Engineer: The target is a DUF3558 domain-containing protein from Nonomuraea.

Target sequence: MAAAIGMSACAGKAPEKVDTSPLSTAYAPPFICNYVPKAAVEQMTGVRDPLATGSLNPAVKDRPAIGACSIFQNSGDKPSILRITLDTAGSPGQINEQLQDGSKPLPPIVPDGVGYYVKDTNMETRVGSVLVRGKERLGIELVRGVKGRDNEADVVALMKLIAPKLIVGTGTPPPETKD

Starting minibinder sequence: MEKEYELILINEKGKKEKFYGLLFEEPKGKKMYIARSEDETKAYEITIDKGKVIARNLSTNKISNRKLEKKIEID

Predicted complex (target, then binder):
């Protein structure tokens, strides 16, 4: 009888090359620009403690939604890595044009919201997304993601995290064009 | 909230257009405005970087070159 008792000890974990786990769905502090989970930004961009400028200001009584949150590497030339914009220039036509041009539709995220996302054909990790409800428009531009991650999934997940907090108006614009 | 400005820009046809928007300062002296046209029907991302002025229409993503004629801080 040959009983081989193999050591169960694998080598210790290899050094992690790239974190490919799905973007966290937790909406938890700390926040960048008061609305964007820092952990999500660090995971999708690979940048620890990123530099951020700007503010995101959802609609309140007497003031329409407006804002920009620009996020940068915190070293070197401080290149842009992520940008989030909030405004009232929403247009059903914009969404329809992008879908006709081959952009992918966003899943349902907020009631009556429609949108798209699209990976840049020339910039390996660059992904843009726009969500519109009525005239309220939320844009996310991942300027530089992490090679090896699913950058489209990251942007869609970030939209899911922040849009419910930023698209809060109750206006009744015409329904956007379907199809 | 960020400082608000009135911007008078000259478009590629030489016409003056007025905008109202908030300034978001970025590293290395780049200035970015989220602005609305005077009639409030359009929104733009207006970038001023080393004298170059670019307006991106946020509804269409179309980019146009501009010249800054006047910038006035509101309040």
């Amino acid at each position: 009888m040959a009983a081989a008792i193999g050591m169960s000890a694998c080598a210790g974990k290899a050094p992690e090359k790239v974190d490919t786990s799905p973007l966290s769905t937790a909406y938890a502090p700390p926040f960048i620009c008061n609305y964007v989970p820092k952990a999500a930004v660090e995971q999708m961009t690979g940048v620890r403690d990123p530099l951020a400028t700007g503010s995101l200001n959802p609609a309140v009584k007497d003031r329409p939604a407006i804002g920009a949150c620009s996020i940068f590497q915190n070293s070197g030339d401080k290149p842009s890595i992520l940008r989030i914009t909030l405004d009232t220039a929403g247009s059903p036509g914009q969404i329809n044009e992008q879908l006709q041009d081959g952009s992918k539709p966003l899943p349902p995220i907020v009631p009556d919201g429609v949108g798209y996302y699209v990976k840049d054909t020339n910039m390996e990790t660059r992904v843009g997304s726009v969500l519109v409800r009525g005239k309220e428009r939320l844009g996310i531009e991942l300027v530089r993601g992490v090679k090896g991650r699913d950058n489209e999934a990251d942007v869609v997940a970030l939209m899911k995290l922040i849009a419910p907090k930023l698209i809060v108006g109750t206006g009744t614009p015409p329904p956007e064009t379907k199809d | 909230m960020e400082k608000e400005y009135e911007l008078i820009l000259i478009n590629e046809k030489g016409k003056k257009e007025k905008f109202y928007g908030l300034l978001f300062e970025e590293p290395k002296g780049k200035k970015m405005y989220i602005a609305r046209s005077e009639d409030e029907t359009k929104a733009y991302e207006i970038t001023i970087d080393k004298g170059k002025v670019i307006a991106r229409n946020l509804s269409t993503n179309k980019i146009s070159n501009r010249k800054l004629e006047k910038k006035i801080e509101i309040d």

Analyst: All structures and outcomes here are computed predictions, untested by experiment.

Engineer: How does predicted affinity change with the binder mutation I34H?

Analyst: It rises sharply, and I34H is carried forward. On binder strand 3, isoleucine rests against target A68 and T85. Histidine keeps those contacts and adds hydrogen bonds to target D87 and the G67 backbone, so its ring probably satisfies polar groups that isoleucine cannot.

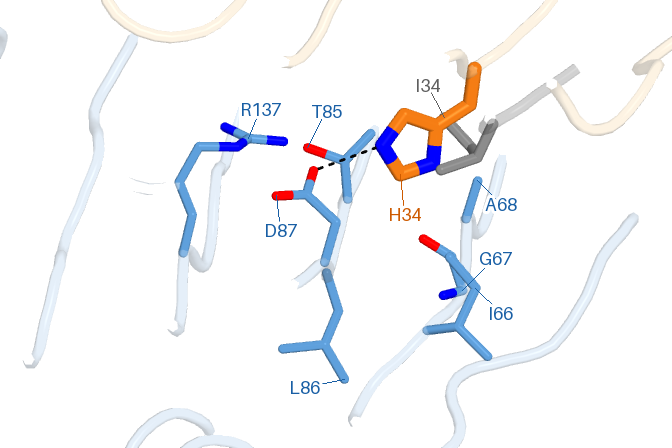
I34H, with the old side chain gray, the new one orange, and target residues including G67, A68, T85 and D87 blue. In every panel, a dashed line is a polar contact in that particular model; the discussion ignores those that don't recur across predictions.

Engineer: Does adding E40L+T41A strengthen or weaken the complex?

Analyst: It is predicted to weaken it greatly. In this binder loop, E40's backbone hydrogen-bonds to target K135, while T41 grazes target A89 and Q94. The variant has no reliable placement, and neither mutation can be blamed alone.

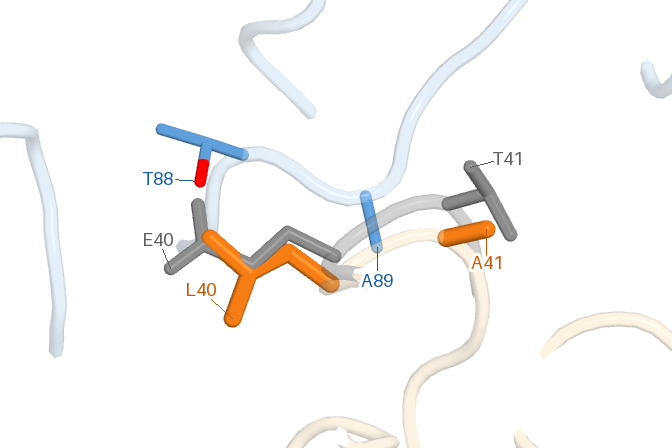
E40L+T41A beside target T88 and A89.

Engineer: Can I order E4F without worrying about losing binding?

Analyst: No, predicted binding drops steeply. Binder E4, on strand 1, has no stable partner. Phenylalanine reaches target I66, but the binder shifts, losing the hydrogen bonds from its H34 to target G67 and its E40 to target K135. The new contact seems to cost more than it brings.

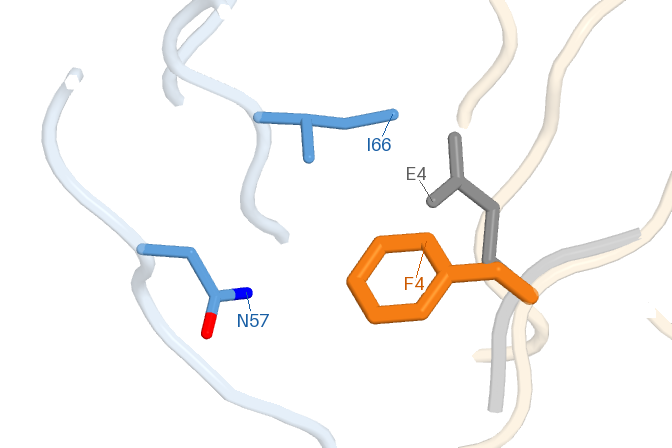
E4F near target N57 and I66, with the old binder overlaid on the new pose.

Engineer: Is T41W+R56N beneficial for engaging the target?

Analyst: No, it is predicted to be very detrimental, with no dependable binding mode. Binder R56, on strand 5, forms a salt bridge with target E141, though it lies near the target's positive R83 and R126. Asparagine gives up that bridge, and tryptophan may crowd the lightly touching loop. Either could be responsible.

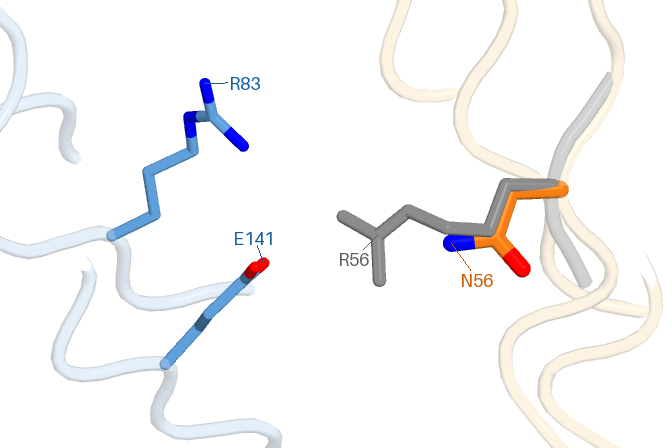
R56N near target R83 and E141, with the variant overlaid on the earlier pose.

Engineer: What happens to predicted affinity with K28V+R56K?

Analyst: It falls sharply, and the binder's placement becomes uncertain. Valine removes the salt bridge from binder loop residue K28 to target D77. Lysine at 56 stays positive but may not reach target E141 as arginine does. The two effects cannot be separated.

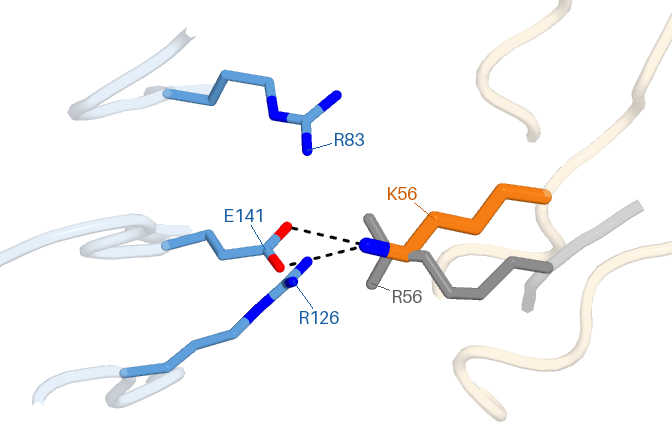
R56K with target R83, R126 and E141.

Engineer: Is the complex stronger or weaker with P27Y+H34Y?

Analyst: Much weaker in the prediction, with no convincing arrangement. Binder P27, on strand 2, sits against target F72 and K78, while binder H34 hydrogen-bonds to target G67 and D87. Tyrosine could be too bulky at either site.

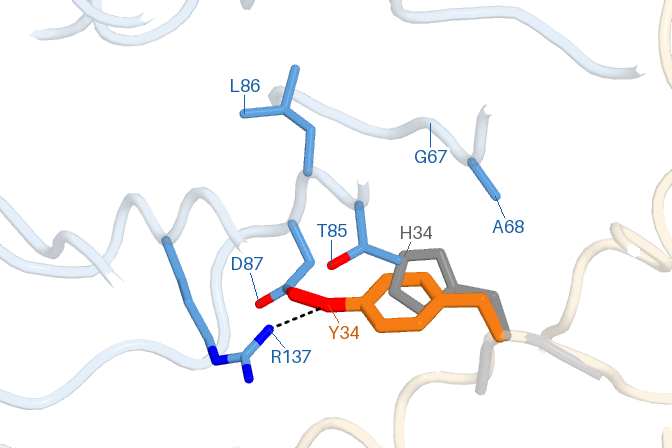
H34Y among target G67, A68, T85 and D87.

Engineer: Is E2A safe to order?

Analyst: No, binding is expected to drop substantially. Binder E2, in the N-terminal loop, touches target G54 and hydrogen-bonds to its backbone. Alanine's side chain cannot make that bond, which may be why no clear complex emerges.

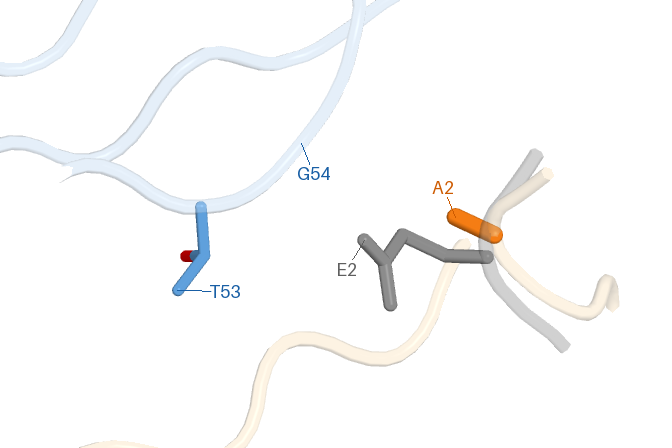
E2A beside target T53 and G54.

Engineer: Can E40Y be regarded as beneficial?

Analyst: No, it is computed to be highly detrimental, leaving the docking unresolved. Binder E40 bonds to target K135 through its backbone, which tyrosine also has, so the contacts do not explain the loss.

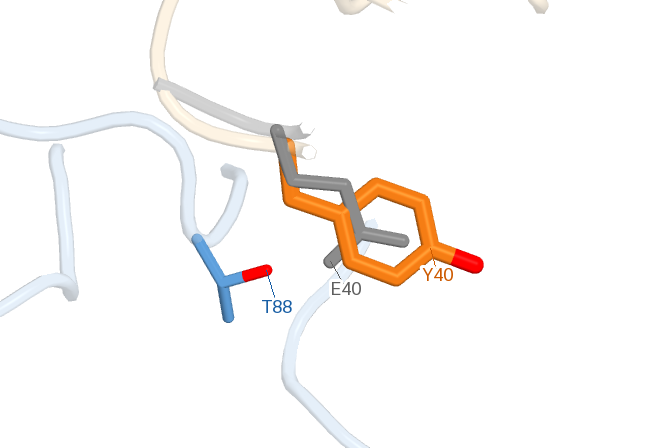
E40Y near target T88, with the variant superimposed on the earlier pose.

Engineer: Describe the change in predicted affinity from E2L.

Analyst: It falls a long way. Leucine still touches target G54 but lacks the hydrogen bond. Strand 2 contacts also change: binder E25 picks up target S70 and F72, while binder E26 and P27 leave F72, and E26 loses its salt bridge to target R83. As with alanine, the polar anchor seems to be missed.

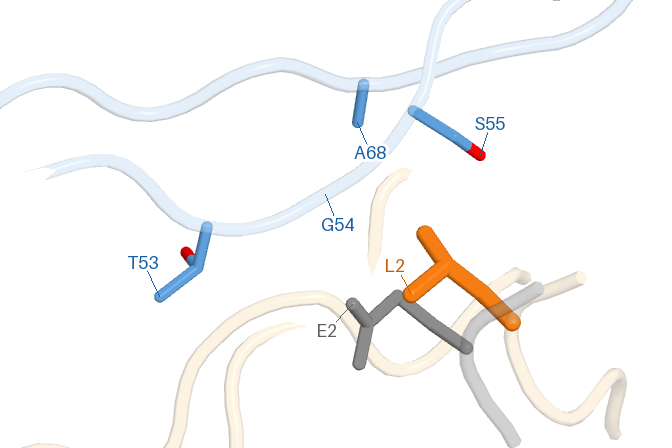
E2L with target T53, G54, S55 and A68.

Engineer: Does E40S strengthen or weaken the complex?

Analyst: It greatly weakens the modelled complex, which has no trustworthy geometry. A small polar residue thus fares poorly here, like tyrosine. Glutamate's backbone bond to target K135 offers no clear reason.

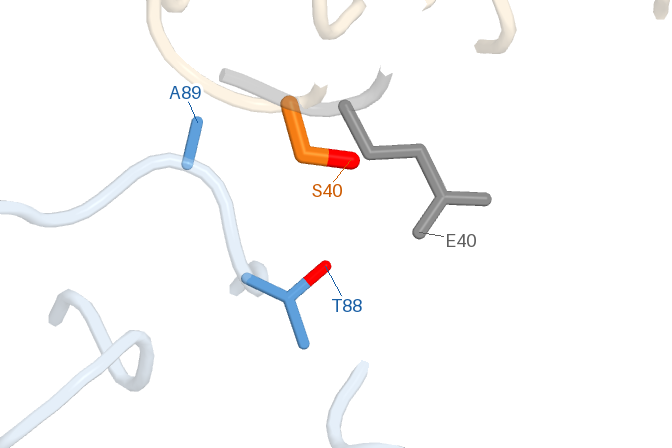
E40S beside target T88 and A89.

Engineer: Could I order E2G+L58Y and expect to keep binding?

Analyst: No, predicted binding drops heavily, with no settled placement. Glycine removes the side chain that bonds to target G54. Binder L58, in a loop, lies against target R137, where tyrosine may fit poorly. The other losses at position 2 suggest that E2G could suffice, but it is not isolated.

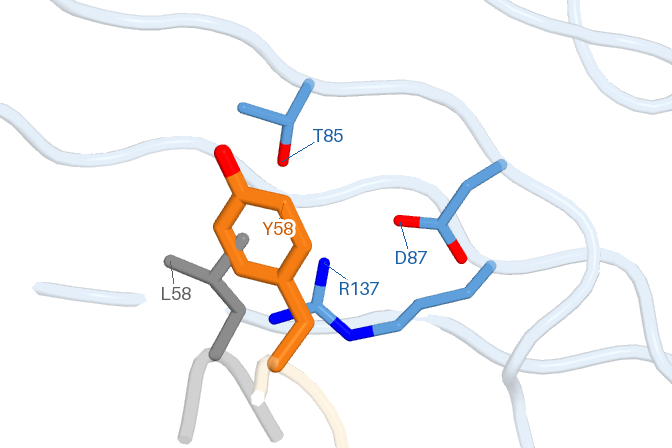
L58Y with target T85, D87 and R137.

Engineer: Does E45L benefit target engagement?

Analyst: No, it is predicted to do major harm, and the binder cannot be placed reliably. Binder E45, on strand 4, forms a salt bridge with target R83 while lying near the target's negative E141. Leucine removes both attraction and repulsion, and the attraction apparently matters more.

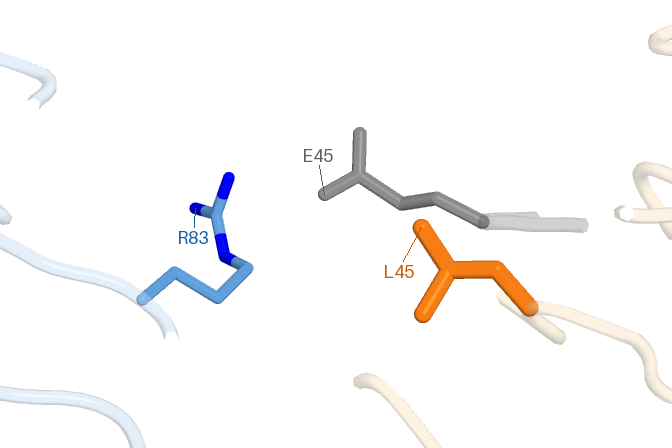
E45L beside target R83.

Engineer: How does predicted affinity respond to E40D+N57M?

Analyst: It falls steeply, without a credible binding mode. Aspartate keeps the charge at binder position 40 on a shorter side chain. Binder N57, on strand 5, only brushes target Q94 before becoming methionine. These sparse contacts do not reveal which mutation hurts.

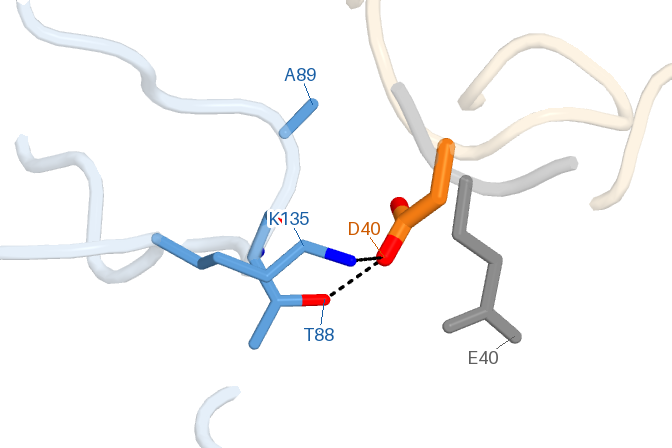
E40D with target T88, A89 and K135.

Engineer: Does P27A+N57K tighten or loosen the complex?

Analyst: It is predicted to loosen it greatly, leaving its geometry in doubt. Alanine gives up the proline ring that meets target F72 and K78, and lysine adds a charge near target Q94. Lost packing or rigidity is plausible, but neither mutation appears alone.

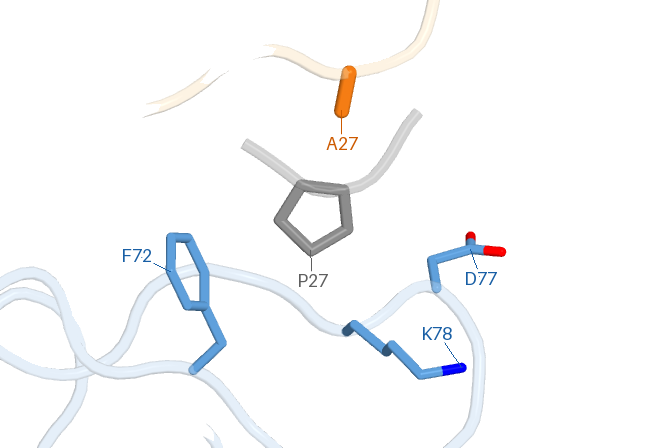
P27A near target F72, D77 and K78, with the variant overlaid on the earlier pose.

Engineer: Can I order L58E without risking binding?

Analyst: No, a large drop is expected. Glutamate might seem a natural partner for target R137, yet no well-defined complex results. Leucine probably supplies useful nonpolar contact with that arginine.

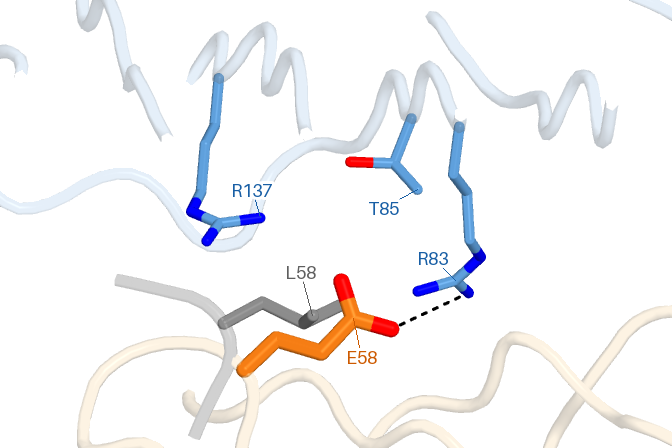
L58E with target R83, T85 and R137.

Engineer: Would you call S59Q beneficial?

Analyst: No, it is predicted to be detrimental. Binder S59, in a loop, touches target Q94, and its backbone hydrogen-bonds to target Y116. Glutamine keeps Q94 and bonds to the backbone of target A89 instead. Binder A43 gains target D87, but binder L58 leaves target R137 and binder E40 loses target K135. The trade appears unfavorable, and I34H alone remains the best design so far.

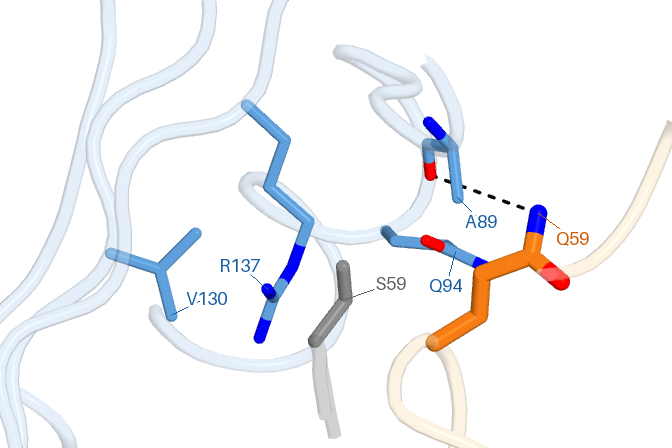
S59Q among target A89, Q94, V130 and R137.

Engineer: What does R36L+E45D do to predicted affinity?

Analyst: It rises, and both mutations join I34H in the best design so far. On binder strand 3, R36 has no steady partner, whereas leucine rests against target D87. Binder D45 keeps the salt bridge to target R83 and no longer sits close to target E141. Binder M1 gains contact with target R63 and binder E26 bonds to target S70, although hydrogen bonds to target G67, K135 and Y116 go. Added packing and reduced repulsion may both help, but neither mutation can be credited alone.

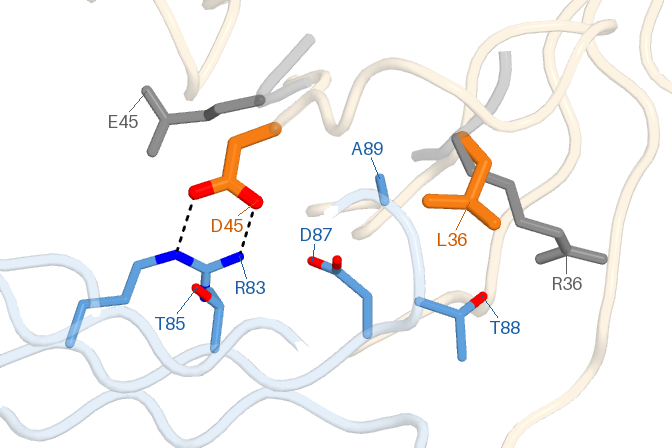
R36L+E45D with target R83, T85, D87, T88 and A89.

Engineer: On that design, does E40Y strengthen or weaken the complex?

Analyst: It is predicted to weaken it, so glutamate stays. Binder E40 now lies against target K178, while tyrosine only skims target T88 and A89, seemingly a poor replacement.

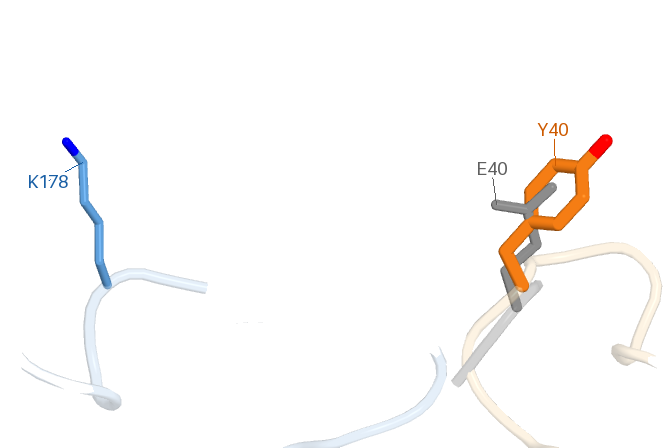
E40Y with target K178.

Engineer: Which design is best overall?

Analyst: I34H+R36L+E45D, whose predicted binding is far better than the start's and whose modelled interface is confident.

Final sequence: MEKEYELILINEKGKKEKFYGLLFEEPKGKKMYHALSEDETKAYDITIDKGKVIARNLSTNKISNRKLEKKIEID

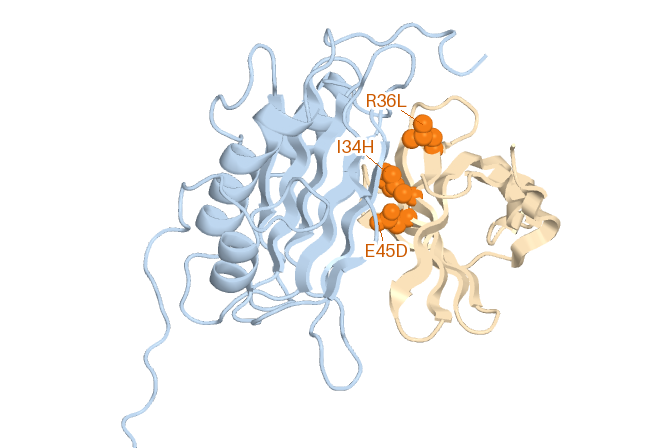
The final complex, with the target pale blue, the binder pale orange, and the side chains of I34H+R36L+E45D as orange spheres.

Engineer: What does this target want from a binder?

Analyst: The predictions favor nonpolar packing combined with well-placed polar groups. Binder L22 and F24 cover target I66, G54, G67 and A68, binder P27 meets target F72 and K78, and binder L58 lies against target R137. Histidine at binder 34, which both packs and hydrogen-bonds to target D87, is the clearest single gain.

They also favor complementary charges: acids at binder 26 and 45 for target R83, lysine at 28 for target D77, and arginine at 56 for target E141. The shorter acid at 45 does well together with leucine at 36. Support for binder 22, 24 and 26 comes only from contacts, and for 27, 28 and 56 from contacts and paired mutations.

Glutamate is preferred at binder 2, where it finally hydrogen-bonds to target S55, and at binder 40, for less clear reasons. The predictions argue against replacing the acid at 45 with leucine, putting an acid at 58, or gaining contacts at the expense of existing ones, as E4F and S59Q do.